Client: How does a binder cover a broad hydrophobic sheet while also satisfying the backbone hydrogen-bond groups of an exposed strand? That is the problem at this site on spermidine/spermine N(1)-acetyltransferase-like protein 1 from Diadema antillarum.

The target, possibly one domain of the protein, is: MADFVVRKGKASDIPSMFRLLRGLDTAETLVDVIPLSEEGLNRDFQQGCFRAFVAERSPSNGARDDVDVIGCILYSPSYSYLTGTALLLHGFYVRSDSAGKYTSSGIFLSKRSLKTYLSIQVLKV

The starting minibinder is: MSYDYVRIVMFIEFKDGRVESIDLRELAKNVDKDVVLELLVAVLEEALKMYGVSNRSEVISEFKRAFSEEFDKAKSNPDVDDSFYIPIPIRR

The two are predicted to dock like this:
Amino acid sequence: MADFVVRKGKASDIPSMFRLLRGLDTAETLVDVIPLSEEGLNRDFQQGCFRAFVAERSPSNGARDDVDVIGCILYSPSYSYLTGTALLLHGFYVRSDSAGKYTSSGIFLSKRSLKTYLSIQVLKV
Amino acid sequence: MSYDYVRIVMFIEFKDGRVESIDLRELAKNVDKDVVLELLVAVLEEALKMYGVSNRSEVISEFKRAFSEEFDKAKSNPDVDDSFYIPIPIRR
Repeated sequence: MADFVVRKGKASDIPSMFRLLRGLDTAETLVDVIPLSEEGLNRDFQQGCFRAFVAERSPSNGARDDVDVIGCILYSPSYSYLTGTALLLHGFYVRSDSAGKYTSSGIFLSKRSLKTYLSIQVLKV
Repeated sequence: MSYDYVRIVMFIEFKDGRVESIDLRELAKNVDKDVVLELLVAVLEEALKMYGVSNRSEVISEFKRAFSEEFDKAKSNPDVDDSFYIPIPIRR
């Protein structure tokens, strides 16, 4: 059982989000084909181009040196003249708690170089 | 009669521009369901607030139930359609 909280991502989370999105937290090697740099990601976040939530592992004993973002989801507002406003997901990465040799998202995408996208839309019937 | 629904669709975009739906079976093998679910719920809640939905707790509860069911199906039944289309009625 993993203790974690989900909270709004903030600028100080950018290094952790960047590492998750690139698979840099594990022994699994991802080919670096994503052209956006950490600096670029930070600049885009500060300019409001996307928003994020992070999943943060709660320290079980108040350990201070175990700041651990174990998942993140990046999204932005989107508009379609057919359906109106929506939230468009740009990135979705979750790290496995088992051994740190695997990232659940990184393994899932390790031979591809693309992010997971999720579109949330309101439909009328 | 018209009802509004929340539609949730997941896909992967490759660097060559190809788009494929996410395979829940592969996701289920490698990802803690609770972490996935709570991240999705956080975004869903923001979307529901944006749309002015009044029954947000009910919609979130139904989403959790439906997502968990689809996640478990994908884990136990490889013939399951890998579409993540989950329409949930909302009220404003």

Consultant: Every structure here, and every gain, loss or tie, is a computed estimate rather than a measurement. The binder's first strand pairs with target Y117, S119, Q121, L123 and V125. Its second helix lies across the sheet, setting L39 and V43 against target F53 and I73, while E46 forms salt bridges with target K8 and R51. Each mutant is made from the best design so far, the incumbent, and compared with it.

Client: What does M10→L do in the binder's first strand?

Consultant: It ties in silico. Leucine rests against target L118 just as methionine does, and the starting design stays.

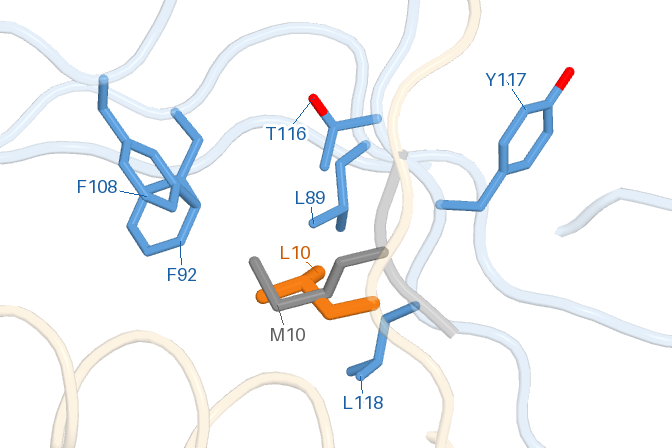
M10→L near target T116 and L118, with the old side chain gray, the new one orange and target residues blue. In every panel, a dashed line is a polar contact in that particular model; the description keeps to bonds found in a majority of the models.

Client: And I22→L, in the second strand?

Consultant: The score is about level. The side chain trades target F108 and T116 for L109. Binder Y3, R7 and V9 lose their backbone bonds to the target, and the contacts don't explain why that costs so little.

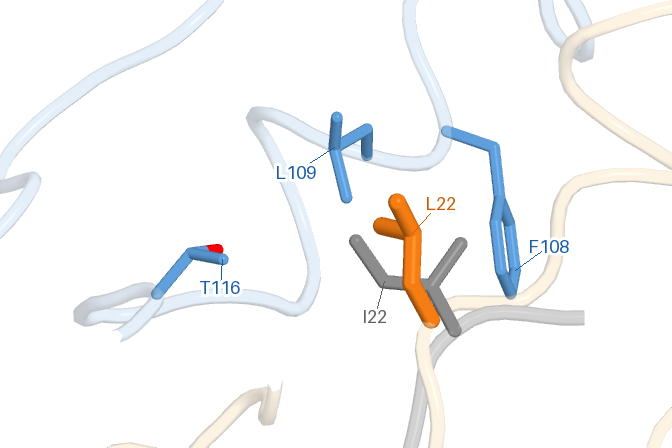
I22→L beside target F108, L109 and T116.

Client: How about R7→G + V9→A + E13→Y?

Consultant: This mutant matches the incumbent without replacing it. G7 gives up arginine's side-chain contacts with target Q121 and L123, but G7 and A9 keep their backbone pairing, and Y13 adds a backbone bond to target K115. Strand pairing uses the main chain, which may explain the tolerance.

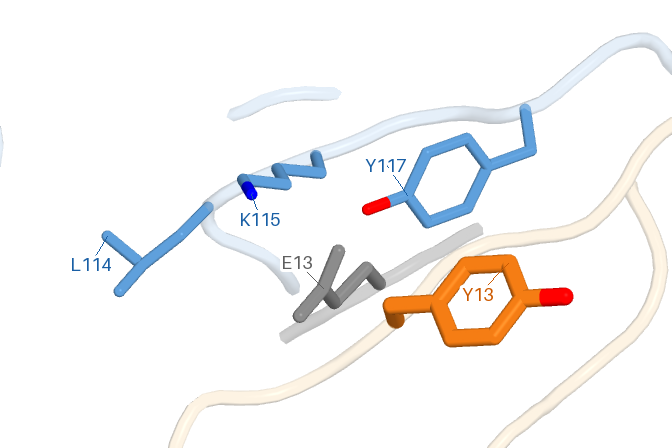
E13→Y with target L114, K115 and Y117.

Client: What comes of F11→Y + D23→S + V43→A?

Consultant: It underperforms in silico. Alanine only grazes the hydrophobic patch that V43 covers, including target F53, I73 and L87. The binder shifts, and Y11 lacks phenylalanine's hold on target Y117. Loop position 23 has little contact either way. An underfilled patch is a plausible cause, though the swaps come together.

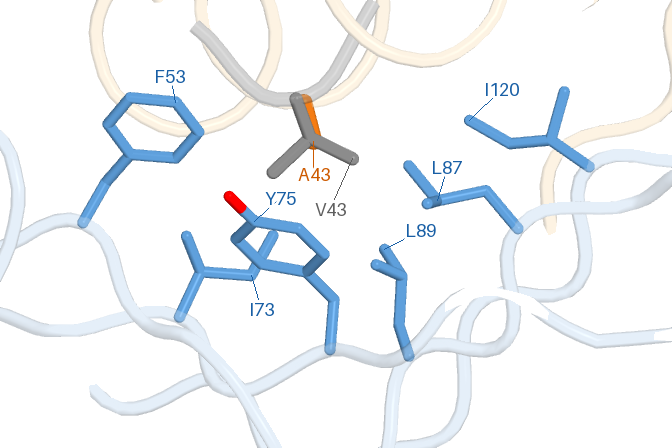
V43→A among target F53, I73, Y75, L87 and L89.

Client: And R7→M + M10→Y + E13→I?

Consultant: There is no real change by the score. M7 loses the side-chain hydrogen bond to target Q121 but still meets L123, and Y10 stays on target L118. I13 gains backbone bonds to target L114 and K115, while binder Y3 comes unpaired at the strand's other end.

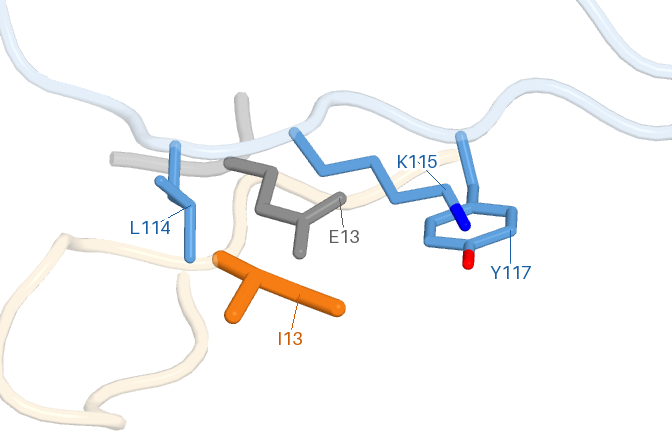
E13→I alongside target L114, K115 and Y117.

Client: What about F11→Y alone?

Consultant: It draws level, so the start remains the incumbent. Tyrosine keeps both the backbone bond and the side-chain contact with target Y117, and its hydroxyl appears to add little.

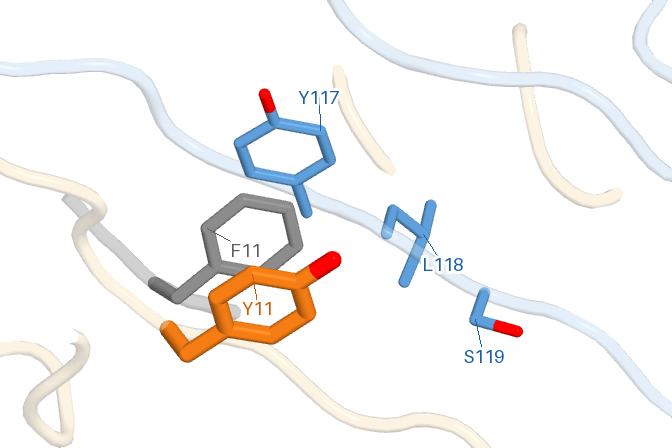
F11→Y next to target Y117, L118 and S119.

Client: And F11→Y + V31→G + E46→D?

Consultant: This mutant outperforms the start in silico and becomes the incumbent. Y11 now reaches target L82 and T83 as well as Y117. In the loop, G31 largely lets go of target V94. The shorter acid D46 keeps the salt bridge to target R51 and the hydrogen bond to Y75, but loses K8. Since F11→Y alone is neutral, the gain seems to need at least one of the other swaps.

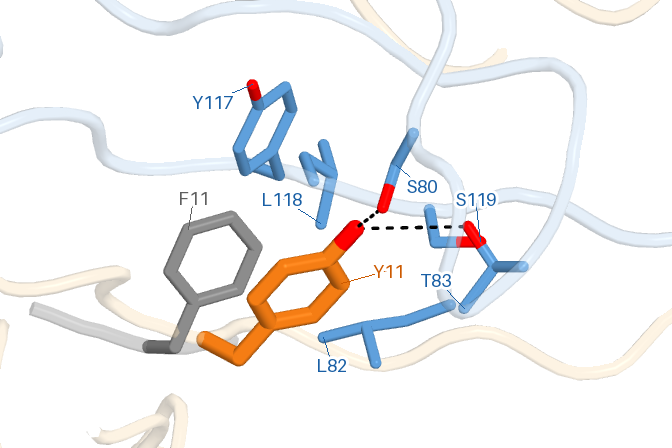
F11→Y with target L82, T83 and Y117.

Client: From there, what does F14→I + I22→L + V43→Y do?

Consultant: It is inferior by the score. Y43 spreads over more of the sheet and hydrogen-bonds to the backbone of target L87 and L118, while L22 finds target F92. However, I14 loses phenylalanine's contact with target R112, and Y11 leaves target T83. Added contacts need not mean a better fit, and no swap can be singled out.

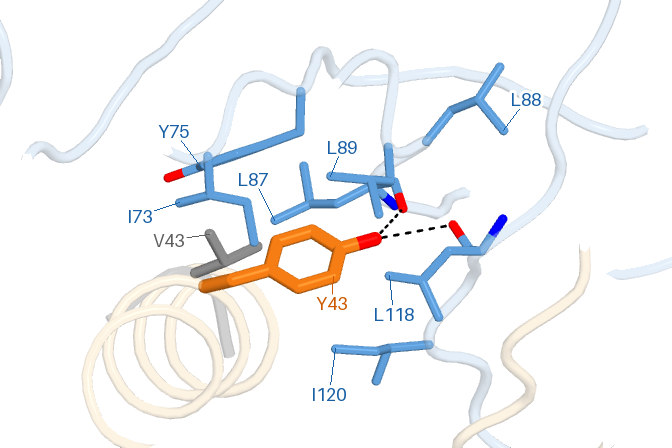
V43→Y among target I73, Y75, L87 and L118.

Client: How does L44→R fare, on the second helix?

Consultant: In silico it underperforms by a wide margin. Leucine lies against target I120, whereas arginine finds no lasting partner. The binder shifts, and its Y3 and Y5 lose their strand pairing. A long, charged side chain probably cannot be accommodated on this hydrophobic surface.

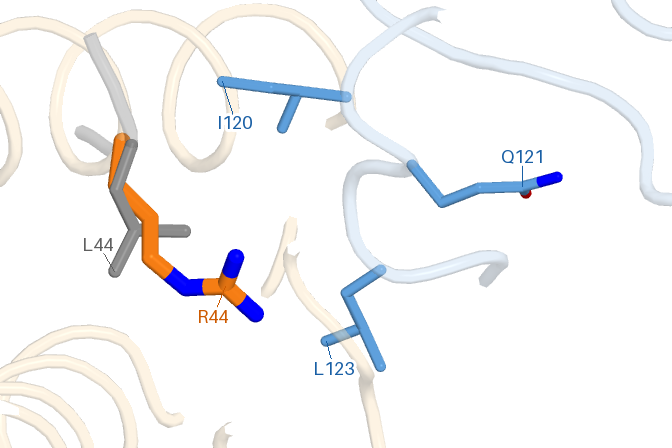
L44→R near target I120, Q121 and L123.

Client: What about M10→L on the present incumbent?

Consultant: Here it is superior by the score, and it is carried forward. Methionine touches target L89 and L118, while leucine sits against T116 and L118. Binder K15 also gains a hydrogen bond to the backbone of target K111, and binder D4 moves from target V122 to K124. The same swap is neutral in the starting design, so its value apparently depends on the surrounding sequence.

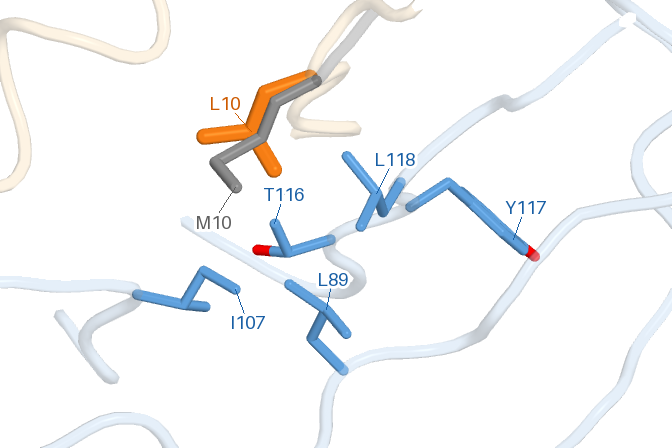
M10→L beside target L89, T116 and L118.

Client: And V9→I + V36→S + V43→L?

Consultant: That mutant is far inferior by the score. I9 keeps its backbone bond to target S119, and L43 extends to target L87 and L118. S36, though, nearly loses target F92 and V94, both of which valine covers. A small polar group on that greasy patch may be costly, as may the extra bulk at 43.

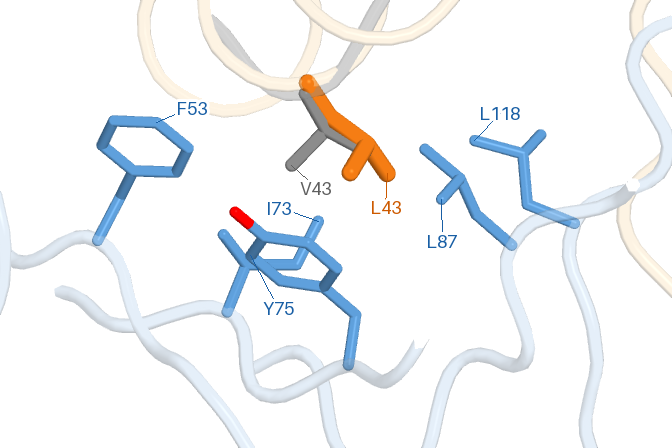
V43→L among target I73, Y75, L87 and L118.

Client: What happens with I8→V + V35→T + I88→L?

Consultant: It underperforms heavily in silico. Position 8 only skims the target before and after, position 88 has no stable contact, and T35 still meets target F4 and V94. Yet the binder shifts, and its E13 loses a backbone bond to target L114. Threonine's hydroxyl may suit its nonpolar neighbours poorly, but the local contacts explain little.

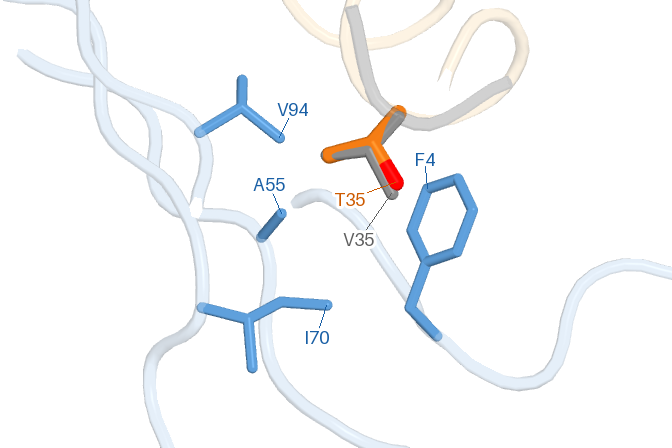
V35→T with target F4, A55, I70 and V94.

Client: And A47→G?

Consultant: The score puts it as inferior. Both residues just brush target L87 and I120, so direct contact hardly accounts for it. Glycine may loosen the helix, and elsewhere binder L10 and L24 lose target T116 and L118, respectively.

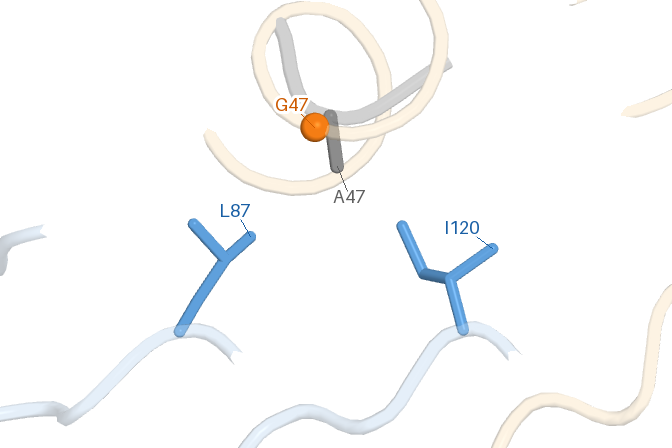
A47→G near target L87 and I120.

Client: How about V9→I + I22→L + V35→T?

Consultant: This one greatly underperforms in silico. I9 stays paired with target S119, and position 22 is disengaged before and after. T35 keeps target V94 but loses F4. Both mutants carrying V35→T fall steeply, which suggests a preference for a nonpolar residue without isolating it.

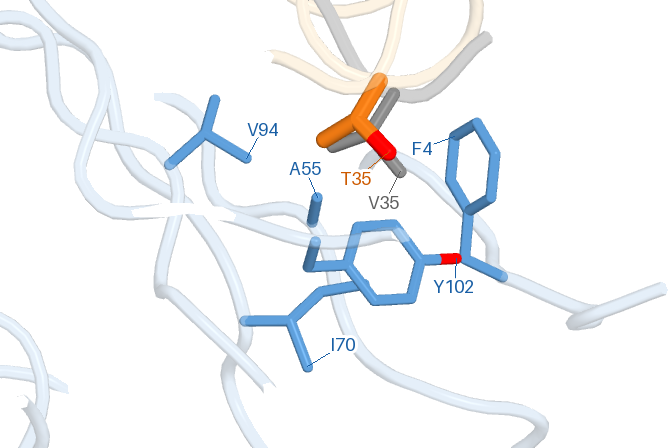
V35→T beside target F4, V94 and Y102.

Client: What of E26→G + L27→A + Y51→F?

Consultant: By the score, it is much inferior. In the first helix, A27 loses leucine's contacts with target F92, S105 and G106, and G26, away from the interface, may weaken the helix. F51 keeps target T85 but trades I120 for A86, and the binder shifts. Any of these could contribute.

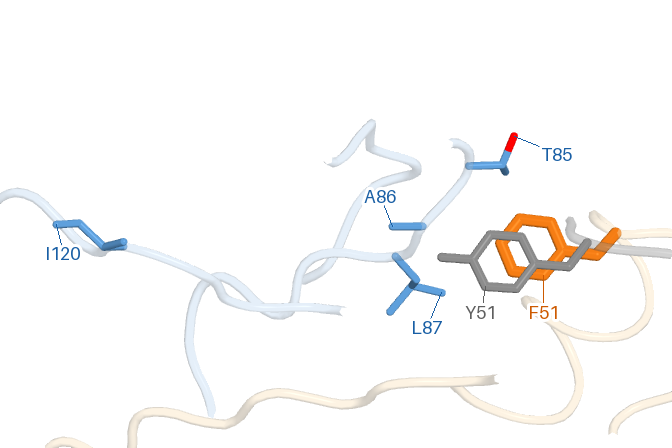
Y51→F with target T85, A86 and I120.

Client: And R7→H + L10→F + E13→D?

Consultant: It underperforms sharply in silico. H7 loses the hydrogen bonds to target Q121, F10 makes only glancing contact with target T116 and L118, and D13 no longer pairs with target L114 and K115. These positions tolerate other swaps in the starting design, including an aromatic at 10, so disrupted pairing seems a likelier cause than size alone.

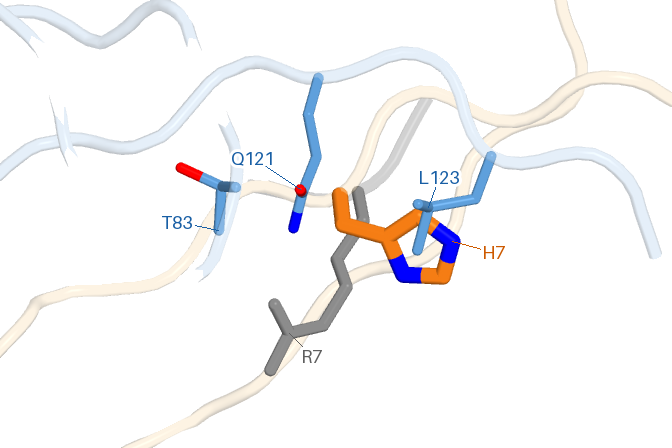
R7→H near target T83, Q121 and L123.

Client: What does I12→V do?

Consultant: It scores about even, and the incumbent stands. Isoleucine only grazes target S113, K115 and T116. Valine settles against S113, while binder Y51 loses target T85.

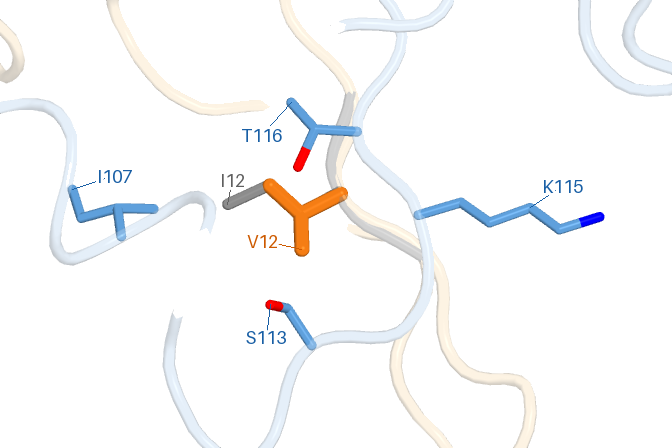
I12→V alongside target S113, K115 and T116.

Client: Which design comes out best overall?

Consultant: The one carrying M10→L + F11→Y + V31→G + E46→D. It far outperforms the start in silico, and its interface is predicted with confidence.

Its sequence is: MSYDYVRIVLYIEFKDGRVESIDLRELAKNGDKDVVLELLVAVLEDALKMYGVSNRSEVISEFKRAFSEEFDKAKSNPDVDDSFYIPIPIRR

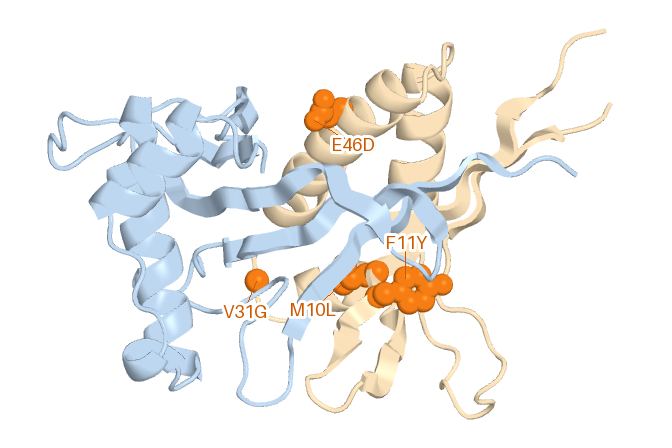
The final complex, with the target pale blue, the binder pale orange and side chains that differ from the start as orange spheres.

Client: So what does this target want from a binder?

Consultant: The predictions favor a strand whose backbone pairs with the target from R112 to L123, through binder positions 5, 7, 9, 11, 13 and 15. Several side chains there can vary, but the best combination has leucine at 10 against target T116 and L118 and tyrosine at 11 by target T83, together with G31 and D46. That acid supplies the polar links to target R51 and Y75.

They also favor a hydrophobic face over the sheet: binder L27 and V36 at target F92, V35 at target F4 and V94, and L44 at target I120. Binder L39 makes broad contact too, though no swap tests it. At 43, valine appears suited to target I73 and Y75, since smaller and larger replacements occur only in losing combinations.

The single swaps argue most clearly against arginine at 44 and glycine at 47. With less certainty, the predictions discourage polar residues at 35 and 36, trimming L27, and combinations that unpair the strand at both 7 and 13.